# Side-chain swaps in a minibinder against a SleB domain cell wall hydrolase

The starting design was a 63-residue minibinder that laid two helices against a cell wall hydrolase (SleB domain protein) from Magnetobacterium. All structures here were modeled, so every effect on binding should be read as a prediction, not a measurement.

Target sequence, possibly one domain of the protein: MLLATTILCEAGGENELGKQAVAQVIMNRVSDKRKRYGNGLHEVILRKFAFSYLNKAGFEKAKKALATIFHHGEITDMAFQFLYNLQICPAVKGATHYFNPNLATPEWADSEQMKRIIQIGDHVFYEEL

Starting binder: QGITPKEQLELRNRIDARFDAIEAIYDAMPDDSEDEAALDRAEELRAESFNIADELHFRLKAN

Co-folded model of the target and the binder:
């Protein structure tokens, strides 16, 4: 449910490929051999400032999302497939970061440590080298 | 292992109680608080809520 709720909050308005790309970014963070993003799914997602819906300001969004996620069987099934390595999103292989350029441009997007990969829907995906 | 409608409501109420406790923690904090212990406690309650949601999901799938 943690991965599924995160996909809903981060990419609920995106098409299926856009949701899969966000799921893949999270799984790439979980699989990071350098542990840069945390150790395991819970730490990767619950780390402070990783996902805004889990911050104090996002409390109401998180409450609503957890109440409604049981009505999103397509998202819960997708999360299960990614968690058990039954599905991948090859278009964002290695991606660890993304942002919506219509909302803001983060400082890390200009870093030489960040390699732009692709835009899918509203999100531009990057790999931290 | 399945779940009855009464048991489902009980799990949902346990999730709601944790979100009420999180809200109480945030309401007791000053604006722009740096109370790391309070924020860590709120994070633990969120993690517990997702663990309860996992039980609910697993048991719904078993029905």
């Amino acid at each position: 449910m943690l991965l599924a709720t995160t996909i809903l909050c981060e990419a609920g308005g995106e098409n299926e490929l856009g949701k899969q790309a966000v799921a893949q970014v999270i799984m790439n963070r979980v699989s990071d051999k350098r542990k840069r993003y945390g150790n395991g799914l819970h730490e990767v997602i619950l780390r402070k400032f990783a996902f805004s819906y889990l911050n104090k300001a996002g409390f109401e969004k998180a409450k609503k999302a957890l109440a409604t996620i049981f009505h999103h069987g397509e998202i819960t099934d997708m999360a299960f497939q990614f968690l058990y390595n039954l599905q991948i999103c090859p278009a964002v292989k290695g991606a660890t970061h993304y942002f919506n350029p219509n909302l803001a441009t983060p400082e890390w997007a200009d870093s030489e440590q960040m390699k732009r990969i692709i835009q899918i829907g509203d999100h531009v995906f990057y790999e931290e080298l | 292992q399945g779940i009855t409608p009464k048991e489902q409501l009980e799990l949902r109420n346990r999730i709601d109680a944790r979100f009420d406790a999180i809200e109480a923690i945030y309401d007791a904090m000053p604006d722009d608080s740096e109370d790391e212990a309070a924020l860590d406690r709120a994070e633990e309650l969120r993690a517990e809520s997702f663990n309860i949601a996992d039980e609910l999901h697993f048991r719904l799938k078993a029905n």

On binder helix 1, Phe19, Ile22, Glu23 and Tyr26 gathered around target Phe59. On helix 2, Phe50 rested against target Met1, Leu2, Thr5 and Leu66, while Leu56 and Leu60 met target Phe70. Salt bridges joined binder Glu36 and Asp40 to target Lys48, and binder Lys61 to target Asp77.

Each candidate was made from, and compared with, the best design so far. All swaps were in the binder, and target residues are labeled as such.

## The facing surfaces of the two helices

Candidate 1 combined p.Ile22Val and p.Glu43Arg, at positions that lay against target Phe59 and Leu46, respectively. Predicted affinity rose, and both swaps were carried forward. Val22 kept its contact, Arg43 only grazed target Leu46 and Lys48, and binder Glu23 left target Phe59 and formed a salt bridge with target Lys63. That charge pair may have helped, but neither swap could be credited alone.

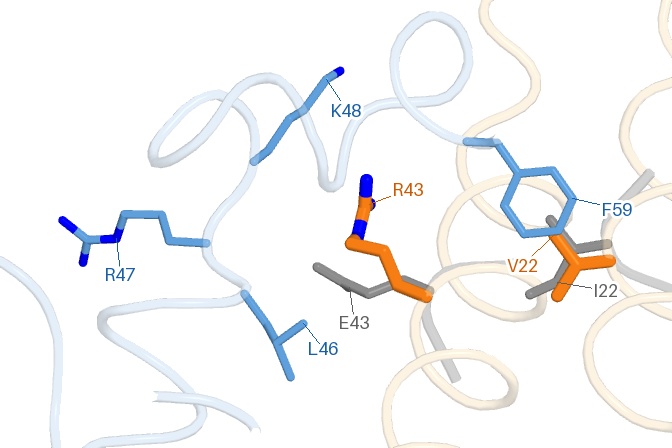
Swaps p.Ile22Val and p.Glu43Arg near target Leu46, Lys48 and Phe59, with old side chains gray, new ones orange and target residues blue. Here and below, any dashes link polar atoms that lie close in one sampled model; the description keeps to bonds found in a majority of the models.

Candidate 2 carried p.Arg12Leu and p.Ser49Ala. Arg12 had just brushed target Phe70, and Ser49 target Leu66. Predicted binding was greatly reduced, and the binder could not be placed reliably. Such light contacts did not explain the loss.

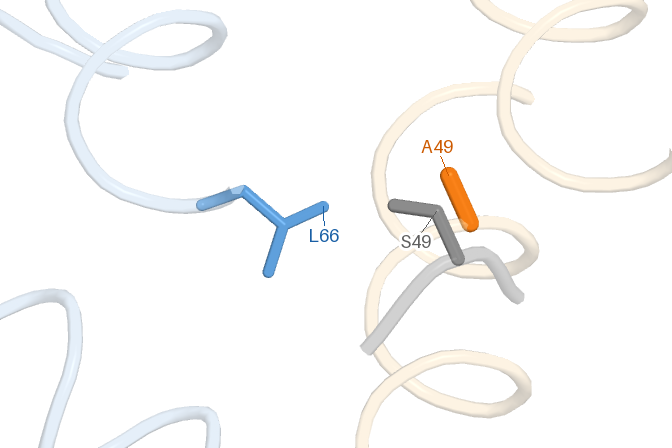
Swap p.Ser49Ala beside target Leu66.

In candidate 3, p.Phe50Gly removed the ring lying on target Met1, Leu2, Thr5, Leu54 and Leu66, while p.Ala53Phe enlarged a neighbor touching target Met1. Predicted affinity fell sharply, leaving the binding position uncertain. Glycine probably left a cavity and loosened the helix, and a ring one turn away may have been a poor substitute.

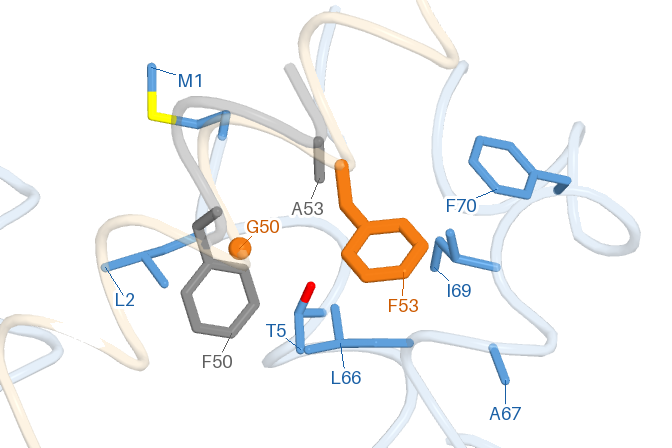
Swaps p.Phe50Gly and p.Ala53Phe with target Met1, Leu2, Thr5, Leu66 and Phe70.

Candidate 4 changed the same two residues on that patch through p.Phe50Trp and p.Ala53Asp. It was predicted to bind more weakly. Trp50 kept most of the packing, trading target Leu54 for Leu46, but Asp53 scarcely reached target Met1 and Leu66. Binder Leu56 and His57 lost target Phe70 and Thr76, respectively, although new contacts formed with target Lys56 and His42. The larger ring or the charge beside nonpolar residues may have shifted the helix.

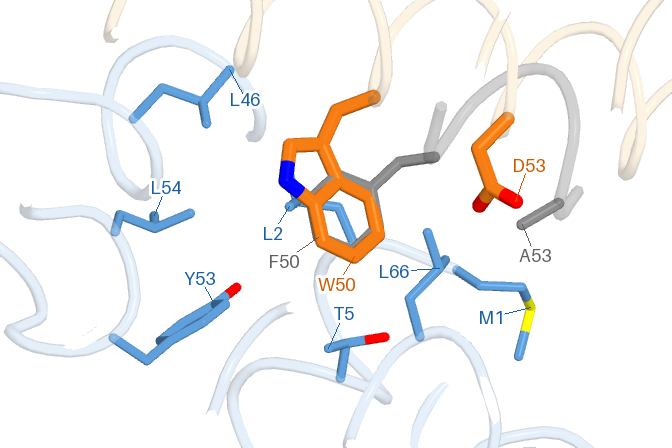
Swaps p.Phe50Trp and p.Ala53Asp with target Met1, Leu2, Leu46, Leu54 and Leu66.

## Helix 1 and the patch around target Met1

Candidate 5 made the single swap p.Asp27Asn, at a helix 1 position with no lasting target contact. Predicted binding was reduced. Asn27 made no stable contact either, so the interface offered no explanation.

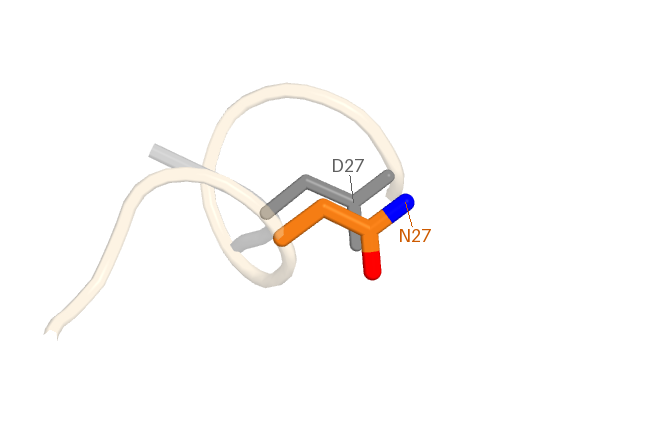
Swap p.Asp27Asn, with no target residue near enough to be drawn.

Candidate 6 paired p.Ile15Leu with p.Asp54Met. Ile15 had lightly touched target Leu66, whereas Asp54 lay against target Met1 and hydrogen-bonded to its backbone. The design was predicted to bind far more weakly and had no dependable placement. Methionine could not be expected to preserve that bond, though either swap might have been responsible.

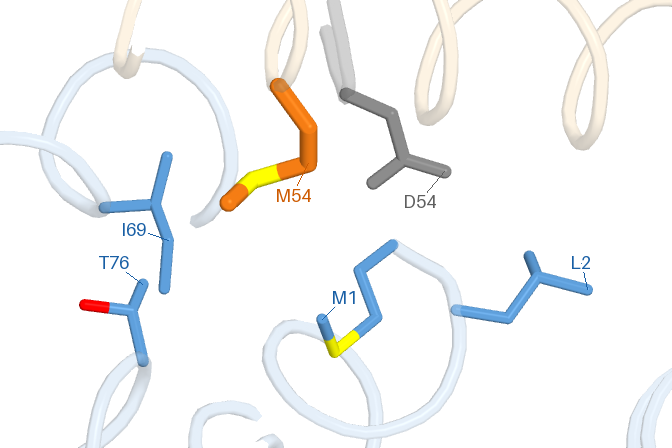
Swap p.Asp54Met near target Met1, Leu2, Ile69 and Thr76.

Candidate 7 introduced p.Val22Trp where valine sat against target Phe59. Predicted affinity fell steeply, and no trustworthy complex emerged. Since isoleucine and valine had both been accommodated, the indole was probably too bulky.

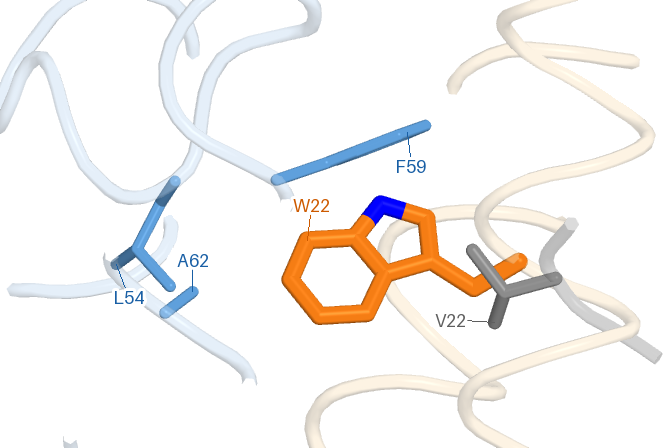
Swap p.Val22Trp near target Leu54, Phe59 and Ala62.

Candidate 8 brought together p.Glu36Trp, at the salt bridge to target Lys48, and p.Phe50Asn, on the patch around target Met1 and Leu66. Predicted binding was much reduced, with the binder's position unresolved. Tryptophan offered no charge to the lysine, and a small polar amide probably covered the patch poorly, but the two effects could not be separated.

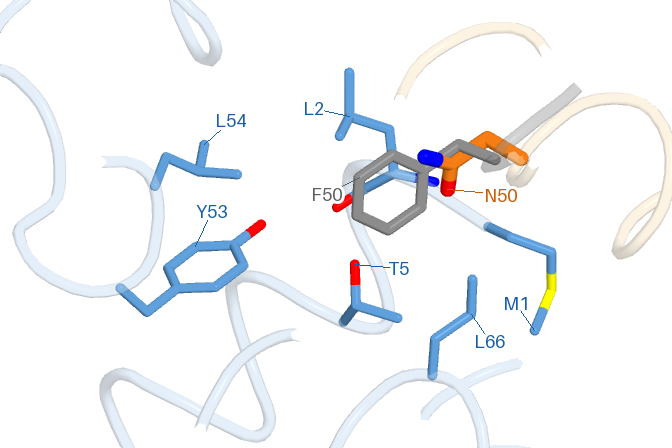
Swap p.Phe50Asn with target Met1, Leu2, Thr5, Leu54 and Leu66.

In candidate 9, p.Ile15Val shortened a residue that skimmed target Leu66. Predicted affinity dropped markedly, and the modeled docking became unreliable. That faint contact hardly accounted for it. With leucine also appearing in an unfavorable candidate, isoleucine's exact shape may have mattered to packing within the binder.

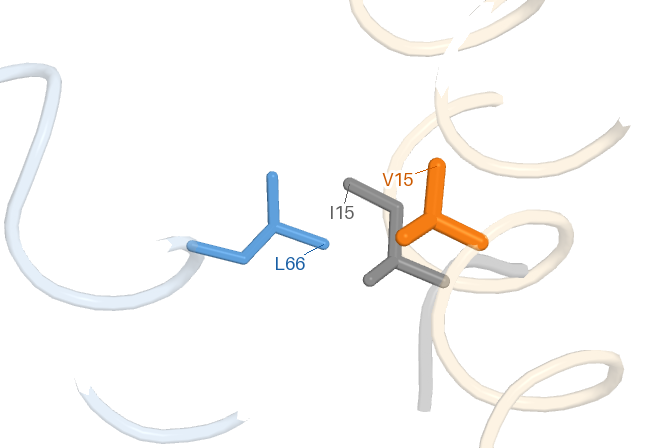
Swap p.Ile15Val beside target Leu66.

Candidate 10 carried only p.Asp54Asn, at the hydrogen bond to the backbone of target Met1. It was predicted to bind much more weakly, with no well-defined arrangement. Asparagine has nearly the shape of aspartate, which suggested that the carboxylate itself mattered, perhaps by pairing with the positive amino end of the target chain.

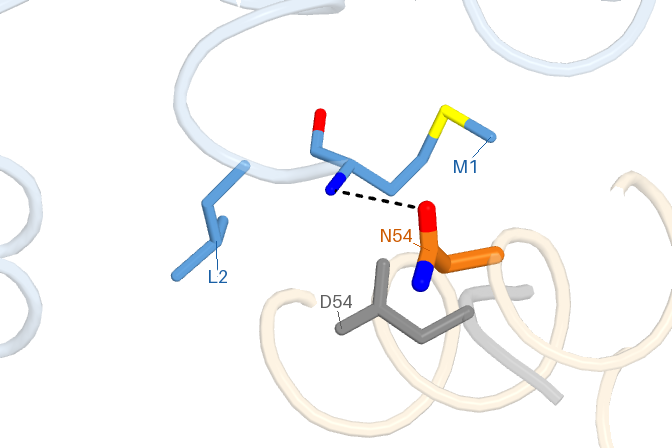
Swap p.Asp54Asn beside target Met1 and Leu2.

Candidate 11 combined p.Phe19Leu and p.Asp54Ile. Phe19 had rested on target Phe59, Lys63 and Leu66, and Asp54 on target Met1. Predicted affinity again fell heavily, and the complex was uncertain. Losing the carboxylate could have sufficed, so the effect of Leu19 remained unknown.

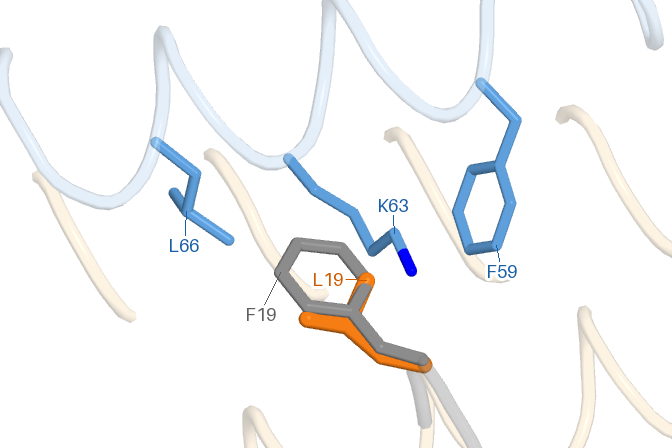
Swap p.Phe19Leu with target Phe59, Lys63 and Leu66.

## Around target Lys48, Lys56 and Phe59

Candidate 12 carried p.Glu36Asp and p.Ala47Val. Glu36 had paired with target Lys48, and Ala47 had grazed target Leu46. Predicted binding was reduced. Val47 settled against that leucine, but Asp36 hardly reached the lysine. The shorter acid may have cost more than the added packing returned.

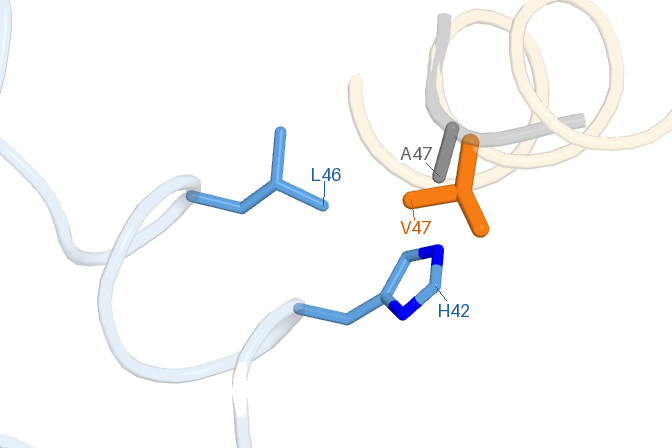
Swap p.Ala47Val beside target His42 and Leu46.

In candidate 13, p.Glu23Asp shortened an acid that formed a salt bridge with target Lys63 and lay near the like charge of target Glu60. Predicted affinity rose, making this the best design so far. Asp23 kept both charged neighbors and also packed against target Phe59. The shorter side chain apparently fitted more snugly without giving up the bridge.

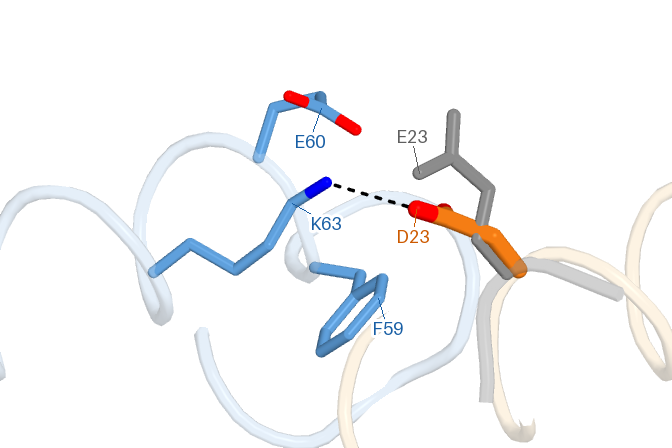
Swap p.Glu23Asp with target Phe59, Glu60 and Lys63.

Candidate 14 joined p.Tyr26Trp to p.Leu39His. Tyr26 had lain on target Lys56 and Phe59, while Leu39 had no consistent partner. The pair was predicted to bind more weakly. Trp26 added packing on target Asn55 and a backbone hydrogen bond to target Lys56, and His39 brushed target Lys48. However, binder Glu36 lost its salt bridge, and binder Arg46 lost contacts with target Tyr53 and Leu54. The larger ring may have unsettled this edge.

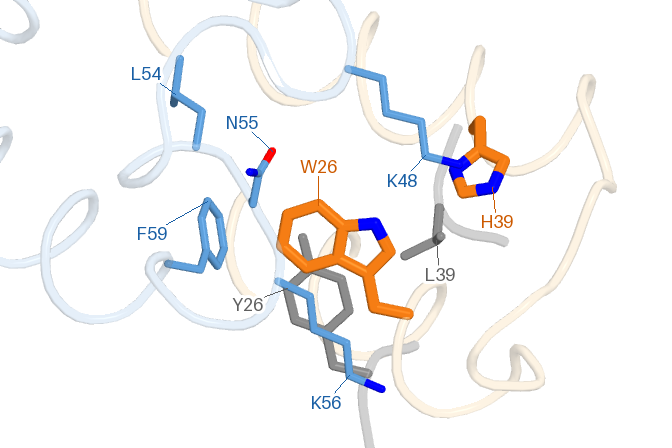
Swaps p.Tyr26Trp and p.Leu39His with target Lys48, Asn55, Lys56 and Phe59.

Candidate 15 made p.Pro30Ile in the loop between the helices, where proline lightly met target Lys56. Predicted binding was strongly reduced. Ile30 held no stable contact. Binder Tyr26 gained contacts with target Asn55 and Lys56, while binder Arg46 lost hydrogen bonds to the backbone of target Tyr53 and Asn55. Proline's rigidity may have helped shape the loop.

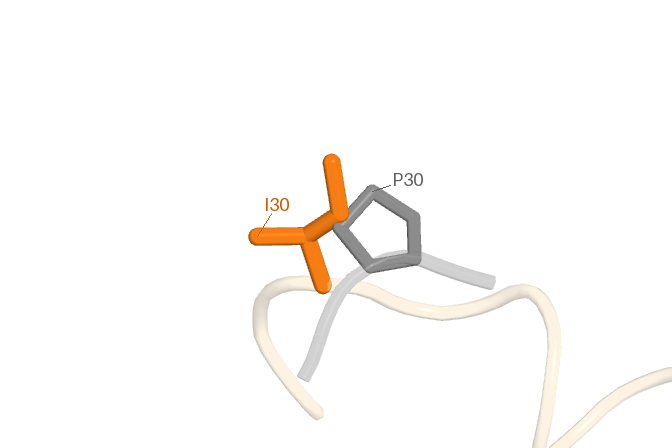
Swap p.Pro30Ile, with no target residue within drawing distance.

Candidate 16 carried p.Tyr26Trp alone, replacing the ring on target Lys56 and Phe59. Predicted affinity fell a long way. Trp26 kept both partners and gained the backbone bond to target Lys56, but binder Arg46 lost the same two hydrogen bonds and binder Phe50 left target Leu54. Tryptophan probably disturbed the neighboring fit. His39 appeared to have softened that penalty in candidate 14, for reasons the contacts left unclear.

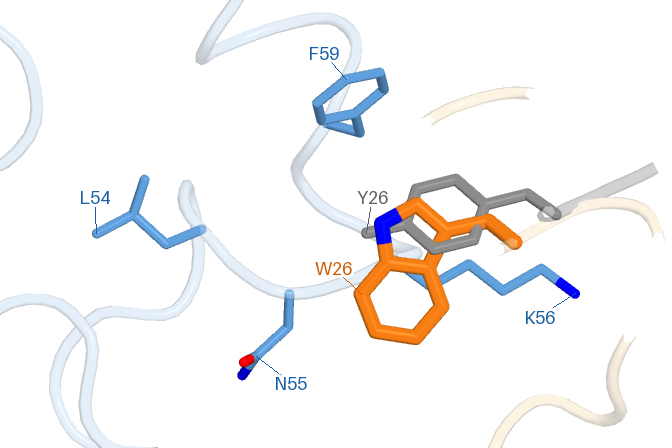
Swap p.Tyr26Trp with target Leu54, Asn55, Lys56 and Phe59.

## Along helix 2 and its neighbors

Candidate 17 combined p.Asp23Trp and p.Asp54Phe, replacing the acids that engaged target Lys63 and Met1, respectively. It was predicted to bind far more weakly and could not be positioned with confidence. Neither ring could supply the lost charge, and the result fitted every other replacement of Asp54, leaving the share of Trp23 unresolved.

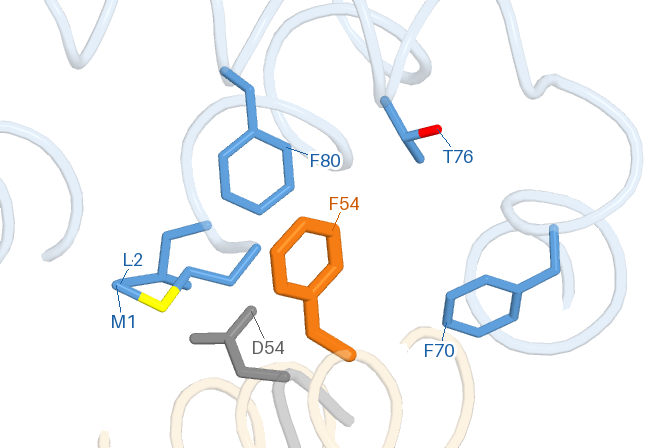
Swap p.Asp54Phe near target Met1, Leu2, Phe70, Thr76 and Phe80.

Candidate 18 carried p.Arg46Ile and p.Ala47Ser. Arg46 had hydrogen-bonded to the backbone of target Tyr53, Leu54 and Asn55 and packed against target Leu54 and Phe59. Ala47 had only skimmed target Leu46. Predicted binding was improved, and both swaps were kept. Ile46 lay against target Leu46 and Phe59, Ser47 hydrogen-bonded to target His42, and binder Tyr26 gained hydrogen bonds with target Leu54 and Lys56. Nonpolar packing and these new bonds plausibly outweighed the arginine's network, although neither swap was isolated.

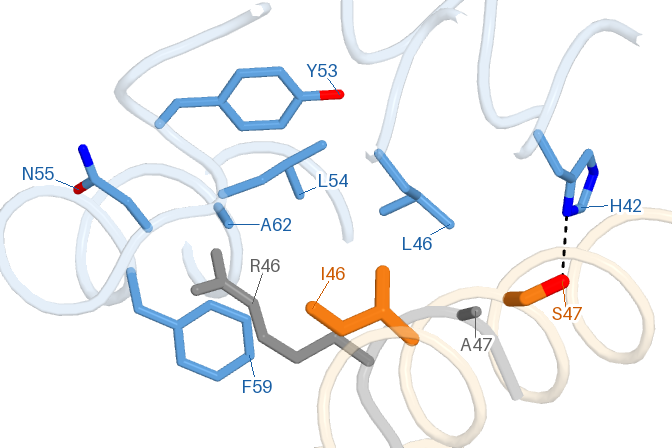
Swaps p.Arg46Ile and p.Ala47Ser with target His42, Leu46, Leu54 and Phe59.

Candidate 19 paired p.Ser47Arg, at the hydrogen bond to target His42, with p.Leu60Asp, at a contact with target Phe70. Predicted affinity fell. Arg47 leaned on the histidine without that bond, and Asp60 found no lasting partner, though binder Leu39 now met target Lys48. Either the lost bond or the lost nonpolar contact could have been responsible.

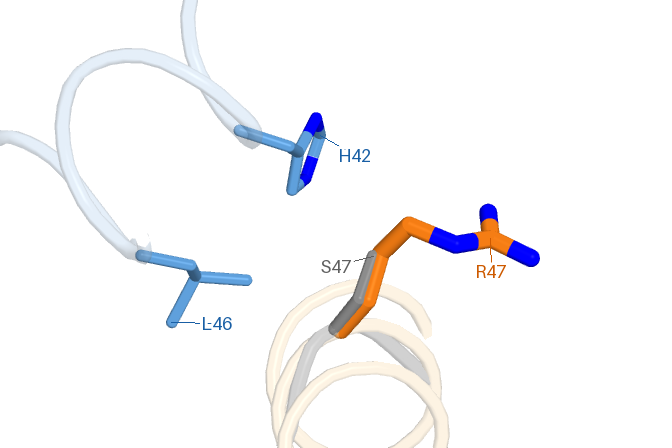
Swap p.Ser47Arg beside target His42 and Leu46.

## What the predictions favored

The best design overall was candidate 18, carrying p.Ile22Val, p.Glu23Asp, p.Glu43Arg, p.Arg46Ile and p.Ala47Ser. It was predicted to bind much more tightly than the starting design, with a confidently modeled interface.

Final binder: QGITPKEQLELRNRIDARFDAVDAIYDAMPDDSEDEAALDRARELISESFNIADELHFRLKAN

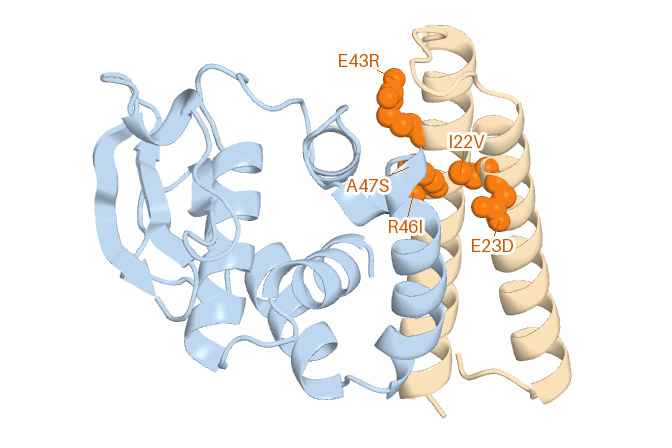
The final complex, with the target pale blue, the binder pale orange and the side chains that differ from the start shown as orange spheres.

The predictions favored nonpolar side chains of matched size on the target's hydrophobic surface. Binder Phe50 covered target Met1, Leu2, Thr5 and Leu66. Around target Phe59, the favored set was binder Phe19, a compact Val22, Tyr26 and Ile46, while binder Leu56 and Leu60 covered target Phe70. Several of these preferences rested only on paired swaps or modeled contacts.

Among polar groups, the predictions favored binder Asp54 at the backbone of target Met1, a short acid at binder position 23 for target Lys63, the longer Glu36 for target Lys48, and a small hydroxyl at binder position 47 for target His42. The Asp54 preference might not transfer to a longer form of the target.

The changes to avoid were tryptophan at binder positions 22 and 26, loss of the Asp54 carboxylate and, less certainly, replacement of Phe50. The predictions also favored keeping binder Ile15, Asp27 and Pro30, despite their making little or no contact with the target.